The surface that this nanobody covered on the ribonuclease VapC, from the TACK group of archaea, was largely helical. One side was a helix carrying both charged and aliphatic side chains, and the other was a stretch near the start of the chain where helical turns are interrupted by a glycine. Nothing here was tested at the bench, and all structures and changes in binding are computed predictions.

The target sequence: MSELYLFDASAIINLLKRGSVRTLARGATINLVVYEALNAVWKEHALLGNIDGETARRLVEVLAEVFEAMDVRSIHGLEEKVFENAVKLRLTVYDSSYVTYAAENGLTLVSDDEKLLERVRDVVNVKRSVEVLRETVAR

The starting nanobody: QVQLQESGGGLVQPGGSLRLSCAASGTTGYIIFMGWYRQAPGKERELVASISLSGRIYYAESVEGRFTISRDNVKNTLYLQMNSLKPEDTAMYYCRDIVRGSWGQGTQVTVSS

Predicted structure:
């Protein structure tokens, strides 16, 4: 099975909220997503008080399972290209990491960040998470 | 918009059993992570048990060995089998879709001494 998609954090979270785990299975992402996800849970608990500590710990365990099922990659070896794309496209290096990895590996970038998609559609194939959804009926 | 409806609460004697159900509707996909919470009078709502789509399970220490969480992924239904009930288990029990943040309305469990 070839891996066609690279998911950023926004796409992964939205697909999880829709219960579309098959879409994420065997999909690729970069390891930055782990830090982004952990930080989001930490903010929900420590700063916003929207979830209690036990719930936060259990949610982290579930996120770890999701990432274990995905192909989590590193930008090691792409540092210069990541920086150059960040400068050229006026992106943070964080956004550039997703874009650069997808472009260098012939993957379609899946993101729900509209500003990001507008800036990068000329350099990498892009889709929103809803465009890659799989049917969930009878699953 | 996920809608959650609990059922199965009631009045039971100490040592008795109840089975709670939580039916989910209004979703087009699986619910990734669900849990049962409870709130006793004068206390904060606490996580009692949770289960992920992959079957990863958590129990609070106070209920481990007495309660069993399970789910039916086809029906998007969550269950809590509560055995060896104690007066301390008296609470309103809530189902939650933890990822979406949705709550059910709750079902009362009362264990009379």
């Amino acid at each position: 099975m070839s891996e066609l998609y690279l998911f950023d954090a926004s796409a992964i979270i939205n697909l999880l909220k829709r219960g579309s785990v098959r879409t994420l299975a065997r999909g690729a992402t970069i390891n930055l997503v782990v830090y982004e996800a952990l930080n989001a849970v930490w903010k929900e608990h420590a700063l916003l008080g929207n979830i209690d500590g036990e719930t936060a710990r259990r949610l982290v365990e579930v996120l770890a399972e999701v990432f274990e099922a995905m192909d989590v990659r590193s930008i090691h070896g792409l540092e210069e290209k990541v920086f150059e794309n960040a400068v050229k496209l006026r992106l943070t290096v964080y956004d550039s990491s997703y874009v650069t990895y997808a472009a260098e590996n012939g993957l379609t970038l899946v993101s729900d960040d509209e500003k990001l998609l507008e800036r990068v559609r000329d350099v990498v194939n892009v889709k929103r998470s809803v465009e890659v959804l799989r049917e969930t009926v009878a699953r | 918009q996920v809608q959650l409806q609990e059922s199965g609460g009631g009045l039971v004697q100490p040592g008795g059993s109840l089975r709670l159900s939580c039916a989910a509707s209004g979703t087009t996909g699986y619910i990734i992570f669900m849990g049962w919470y409870r709130q006793a009078p004068g206390k904060e709502r606490e996580l009692v048990a949770s289960i992920s789509l992959s079957g990863r399970i958590y129990y609070a220490e106070s209920v481990e060995g007495r309660f069993t969480i399970s789910r039916d992924n086809v029906k998007n239904t969550l269950y809590l089998q509560m055995n060896s009930l104690k007066p301390e288990d008296t609470a309103m029990y809530y189902c939650r879709d933890i990822v979406r943040g949705s709550w059910g309305q709750g079902t009362q469990v009362t264990v009379s001494s």

Residues are numbered sequentially along each chain, without an antibody numbering scheme. In the starting model, the binder's I32 in CDR1, L53 in CDR2, and V99 and R100 in CDR3 lay over the target's L16 to V21. The binder's F33 rested against the target's R58, L59 and V62, while the framework residues Y37 and L47 met T55 and E54 on the same helix. From CDR2, Y58 reached the target's E54 and R58, and S52, S54 and R56 gathered around its E65. Every swap was made in the binder, and each mutant was compared with the best design so far, initially the starting sequence.

The first mutant, G29→S in CDR1, underperformed in silico by a wide margin. The glycine had only grazed the target's R18, G19 and T136, and with serine the complex could not be modelled with confidence, so there were no new contacts to inspect. Glycine can adopt backbone angles that other residues find costly, and the loop may have depended on that freedom or on the absence of a side chain.

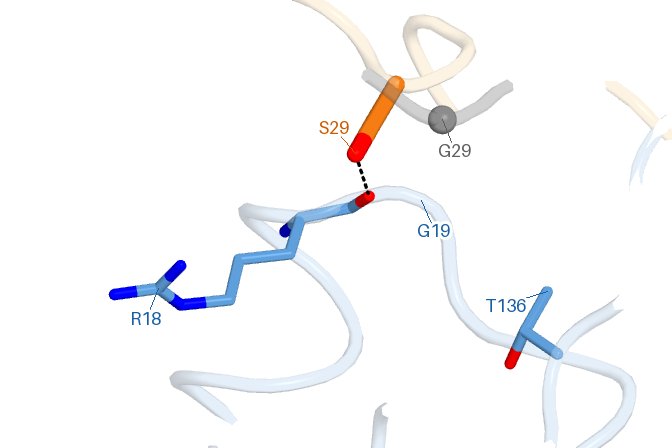
G29→S near the target's R18, G19 and T136, with the old side chain in gray, the new one in orange and target residues in blue. In every panel, a dashed line is a polar contact in that particular model; a bond that most other predictions lack is treated as absent in the text.

S54→F in CDR2 also underperformed heavily in silico. The serine had formed a hydrogen bond with the target's E65, whereas the mutant yielded no reliable binding geometry. Phenylalanine both removes a hydroxyl and adds a large ring, and this mutant alone could not show which change mattered.

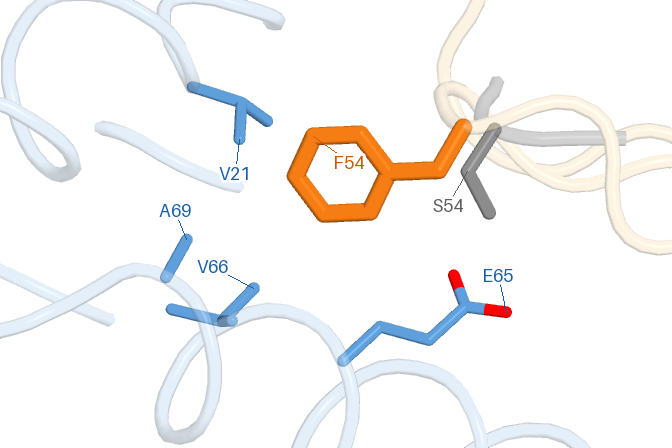
S54→F with the target's V21, E65, V66 and A69.

With V99→I in CDR3, the nanobody outperformed the starting design in silico, and this became the best design so far. Isoleucine lay against the target's L16 and K17, just as valine had. It keeps valine's branch next to the backbone and adds a carbon, so it plausibly fitted more snugly against the leucine and the hydrocarbon stem of the lysine. Elsewhere, the binder's R56 stopped resting against the target's E65.

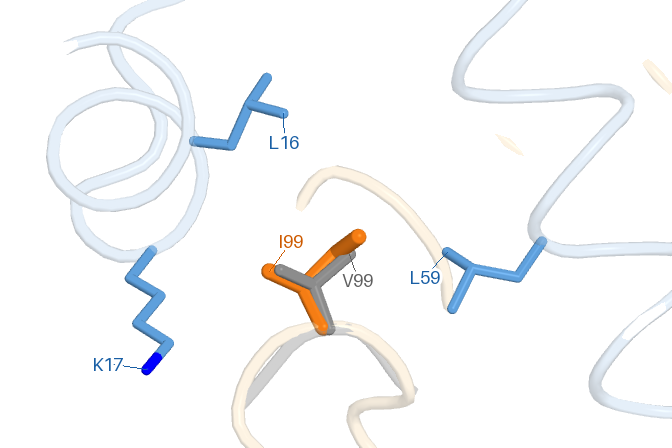
V99→I beside the target's L16, K17 and L59.

R56→K in CDR2 underperformed in silico, and arginine was retained. The arginine had leaned on the target's E61, while the lysine touched both E61 and E65 and formed a salt bridge with E61. Those contacts looked favorable and did not account for the result. Arginine's broad, flat charged group may suit neighboring glutamates better than lysine's compact amine does.

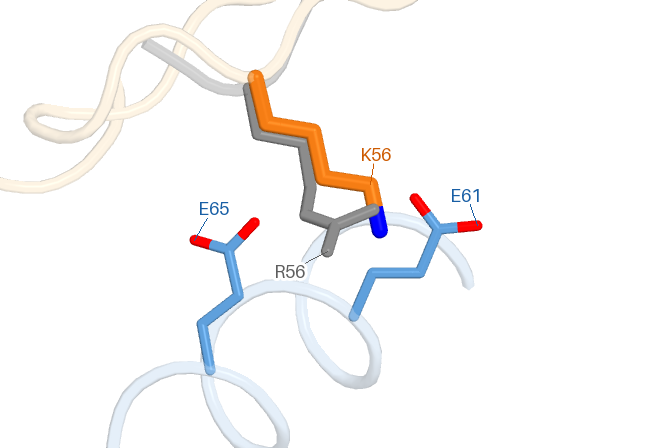
R56→K facing the target's E61 and E65.

The same swap in CDR3, R100→K, likewise underperformed in silico. Both side chains lay along the target's K17 and made a hydrogen bond to its backbone, and in the mutant the binder's L53 also made contact with the target's V21. Again, no missing contact explained the decline. Keeping the positive charge was apparently not enough, perhaps because arginine offers a backbone carbonyl more ways to accept a hydrogen bond.

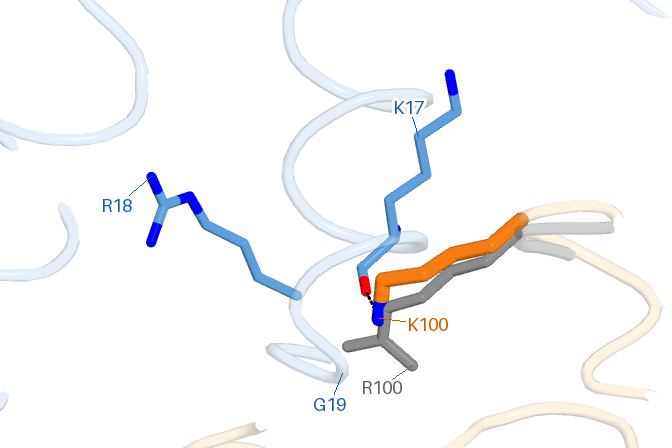
R100→K alongside the target's K17, R18 and G19.

I98→T, also in CDR3, underperformed severely in silico. The isoleucine had only brushed the target's T55, yet with threonine the nanobody had no dependable placement on the target. Threonine is branched in the same way but is smaller and polar. One reading is that the hydrophobic bulk of I98 supported the short CDR3 loop, a role that its contact with the target would not reveal.

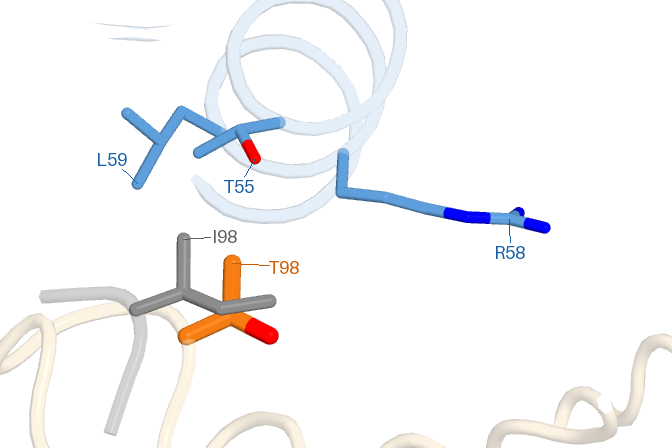
I98→T near the target's T55, R58 and L59.

Next came I32→L in CDR1, which underperformed the best design so far by a large margin in silico. Isoleucine had nestled against the target's G19 and V21, but the leucine mutant gave no trustworthy model of the complex. The two residues are isomers of similar hydrophobicity, which points to shape as the likely cause. Moving the branch outward by one carbon may have spoiled the fit or shifted the loop.

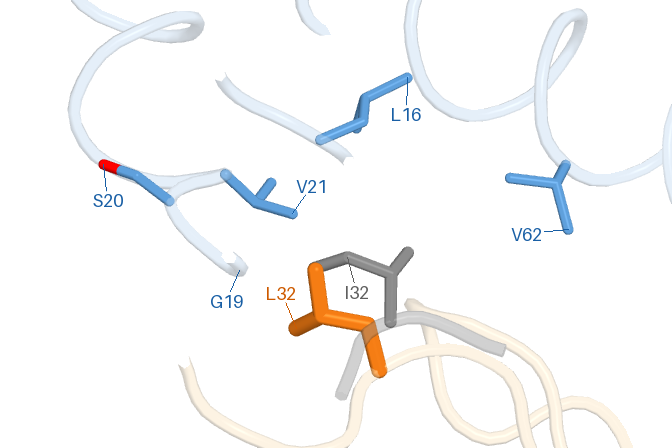
I32→L among the target's L16, G19, S20, V21 and V62.

The double mutant Y30→D/S52→A, with swaps in CDR1 and CDR2, outperformed the best design so far in silico and replaced it. The tyrosine, which had touched the target's R139 in the starting model, was by now only skimming R18 and G19. Aspartate settled against G19, and their backbones formed a hydrogen bond, suggesting that the smaller residue let the loop approach more closely.

At position 52, the serine's initial hydrogen bond to the target's E65 had already faded, and serine and alanine alike made only glancing contact with V62 and E65. The binder's R56 also regained its packing against E65. The more visible change was at position 30, but neither swap was tried alone, so the gain belonged to the pair, and both were carried forward.

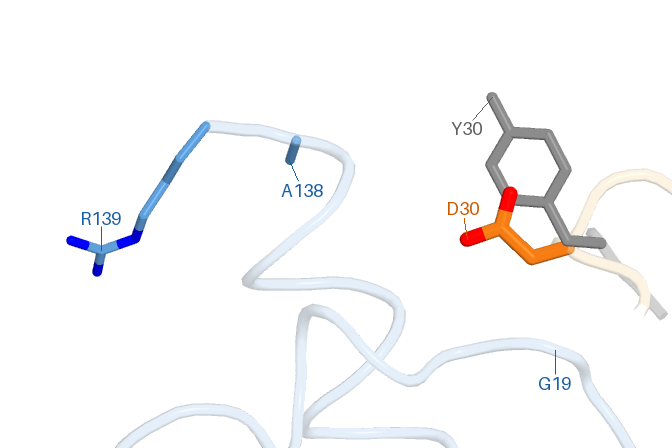
Y30→D with the target's G19, A138 and R139.

On this new background, S54→F once more underperformed badly in silico. This time its contacts could be read: the ring lay against the target's V21, E65 and V66, and the serine's hydrogen bond to E65 was gone. Touching more of the target did not make a better design, possibly because the ring crowded the site and shielded a charged group from water.

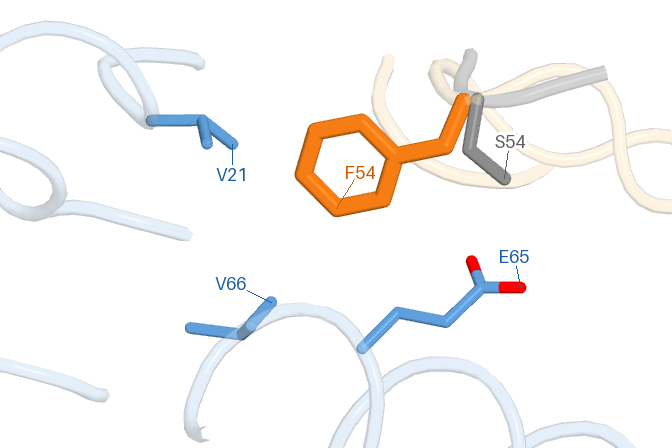
S54→F against the target's V21, E65 and V66.

D30→N/R100→L, which altered CDR1 and CDR3, underperformed sharply in silico. Asparagine kept only a faint contact with the target's G19 and lacked the backbone hydrogen bond that aspartate had made. Leucine still lay along the target's K17, but its side chain could not replace arginine's hydrogen bond to that backbone. A new hydrogen bond from the binder's T28 to the backbone of the target's R18 evidently did not compensate. Either swap, or both, could have caused the drop.

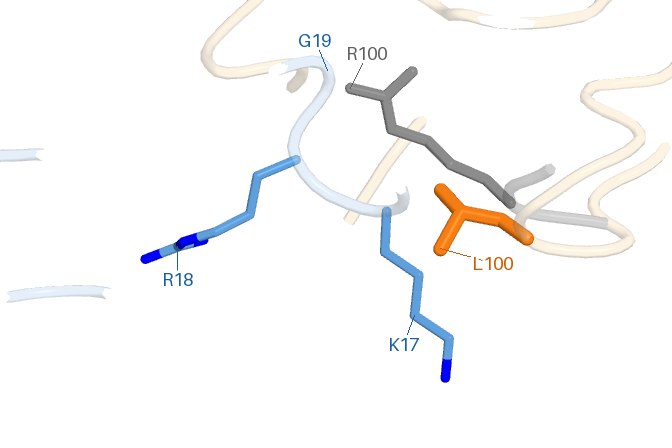
R100→L next to the target's K17, R18 and G19.

R96→A, at the base of CDR3, underperformed in silico and was not kept. The arginine had been in marginal contact with the target's N50, I51 and T55, and alanine had no persistent contact at all. The binder's R56 lost its packing against the target's E65, but that had also happened with the beneficial V99→I. These small changes offered no clear explanation.

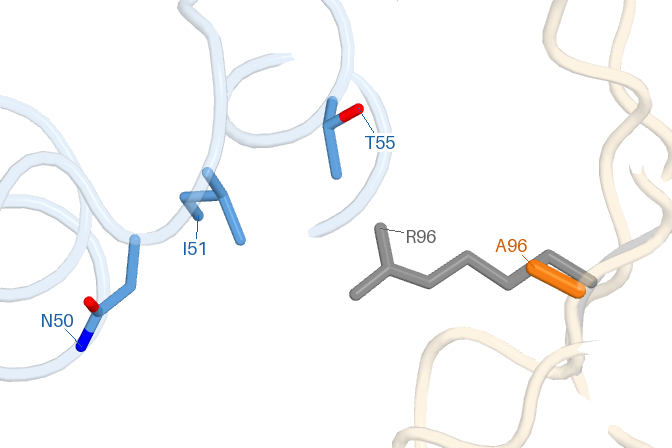
R96→A near the target's N50, I51 and T55.

For A52→H in CDR2, the result was a steep underperformance in silico. Alanine had scarcely reached the target's V62 and E65, whereas histidine pressed against E61, V62 and E65 and made a hydrogen bond to E65. The added contacts did not explain the loss. Since only small residues had worked here, the ring may have been too large to let the rest of CDR2 sit comfortably on the helix.

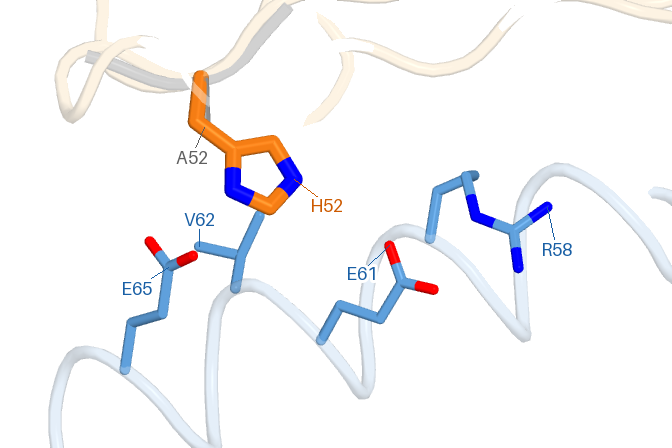
A52→H facing the target's R58, E61, V62 and E65.

F33→L in CDR1 outperformed the best design so far in silico and was carried forward. Phenylalanine had covered the target's R58, L59 and V62, and leucine kept R58 and V62 while giving up L59. Its neighbors took up the slack: the binder's I98 now rested on the target's L59, and the framework residue L47 reached R58, although R56 again lost its packing against E65. A smaller hydrophobic side chain probably allowed the surrounding residues to close in on the helix.

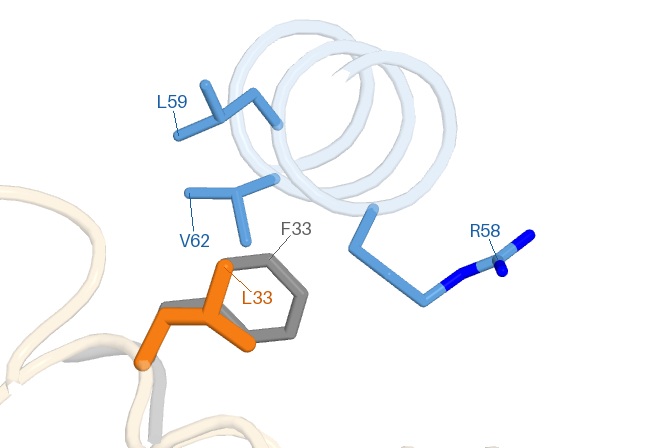
F33→L over the target's R58, L59 and V62.

S54→G performed about as well in silico as the best design so far, which stayed unchanged. Glycine gave up the hydrogen bond to the target's E65 and made no lasting contact in its place. This put the phenylalanine mutants in perspective. If the hydrogen bond could go at little predicted cost, their decline more likely came from the bulky ring than from the missing hydroxyl.

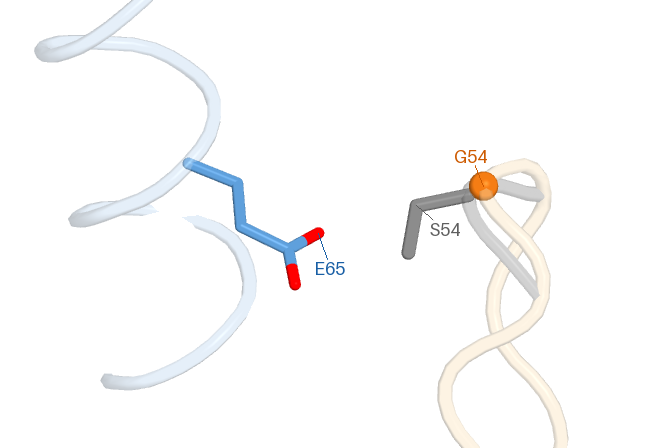
S54→G beside the target's E65.

R96→S came out roughly level in silico, and arginine stayed. The arginine had lightly touched the target's I51 and T55, and serine, like alanine earlier, had no consistent contact. The long charged side chain therefore seemed dispensable, at least in this design. The contacts did not show why alanine had fared worse. Serine's polarity might have helped, but the two mutants also differed at position 33.

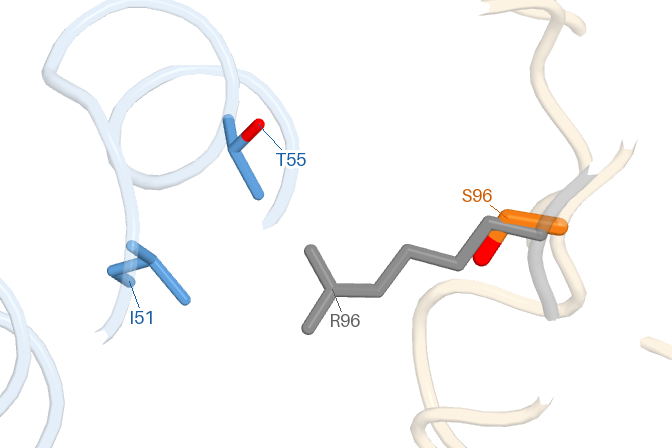
R96→S near the target's I51 and T55.

The best design overall carried Y30→D/F33→L/S52→A/V99→I. It far outperformed the starting nanobody in silico, and its interface was predicted with confidence.

Its sequence: QVQLQESGGGLVQPGGSLRLSCAASGTTGDIILMGWYRQAPGKERELVASIALSGRIYYAESVEGRFTISRDNVKNTLYLQMNSLKPEDTAMYYCRDIIRGSWGQGTQVTVSS

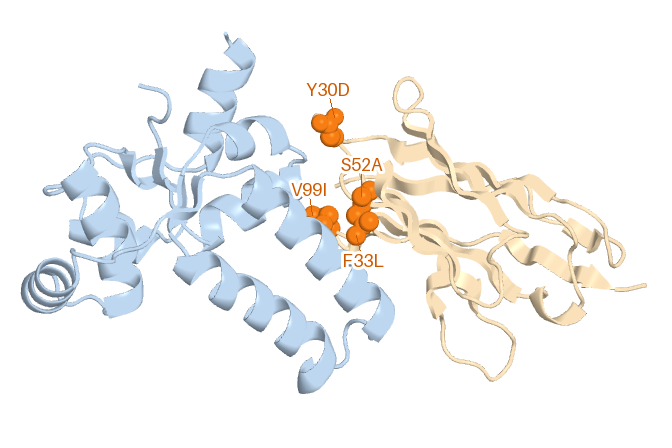
The whole final complex, with the target in pale blue, the binder in pale orange and the side chains that differ from the start as orange spheres.

Over the target's L16 to V21, the predictions favored closely fitted aliphatic side chains together with hydrogen bonds to the target's backbone. In the binder, that meant isoleucine at 32 and 99, and arginine at 100 bonding to the backbone of the target's K17. Aspartate at 30 lay backbone to backbone with the target's G19, though it was only ever introduced together with alanine at 52. Glycine was preferred over serine at binder position 29.

Along the target's helix from E54 to E65, the predictions favored leucine at binder position 33 against R58 and V62, isoleucine at 98 against L59, and arginine at 56, which formed salt bridges with E61 and E65 in the final model. The binder's Y37 and Y58 made hydrogen bonds to the target's T55 and E54, and its L47 lay against E54 and R58, but none of these was varied. Binder positions 52 and 54 were best kept small, and 96 accepted serine in place of arginine.

The predictions argued against rings at 52 and 54, even when they added contacts, and against threonine at 98 or alanine at 96. They also disfavored several swaps that looked conservative, namely leucine for isoleucine at 32 and lysine for arginine at 56 or 100. On this surface, predicted binding seemed to depend more on the exact size and shape of each side chain than on how much of the target it touched.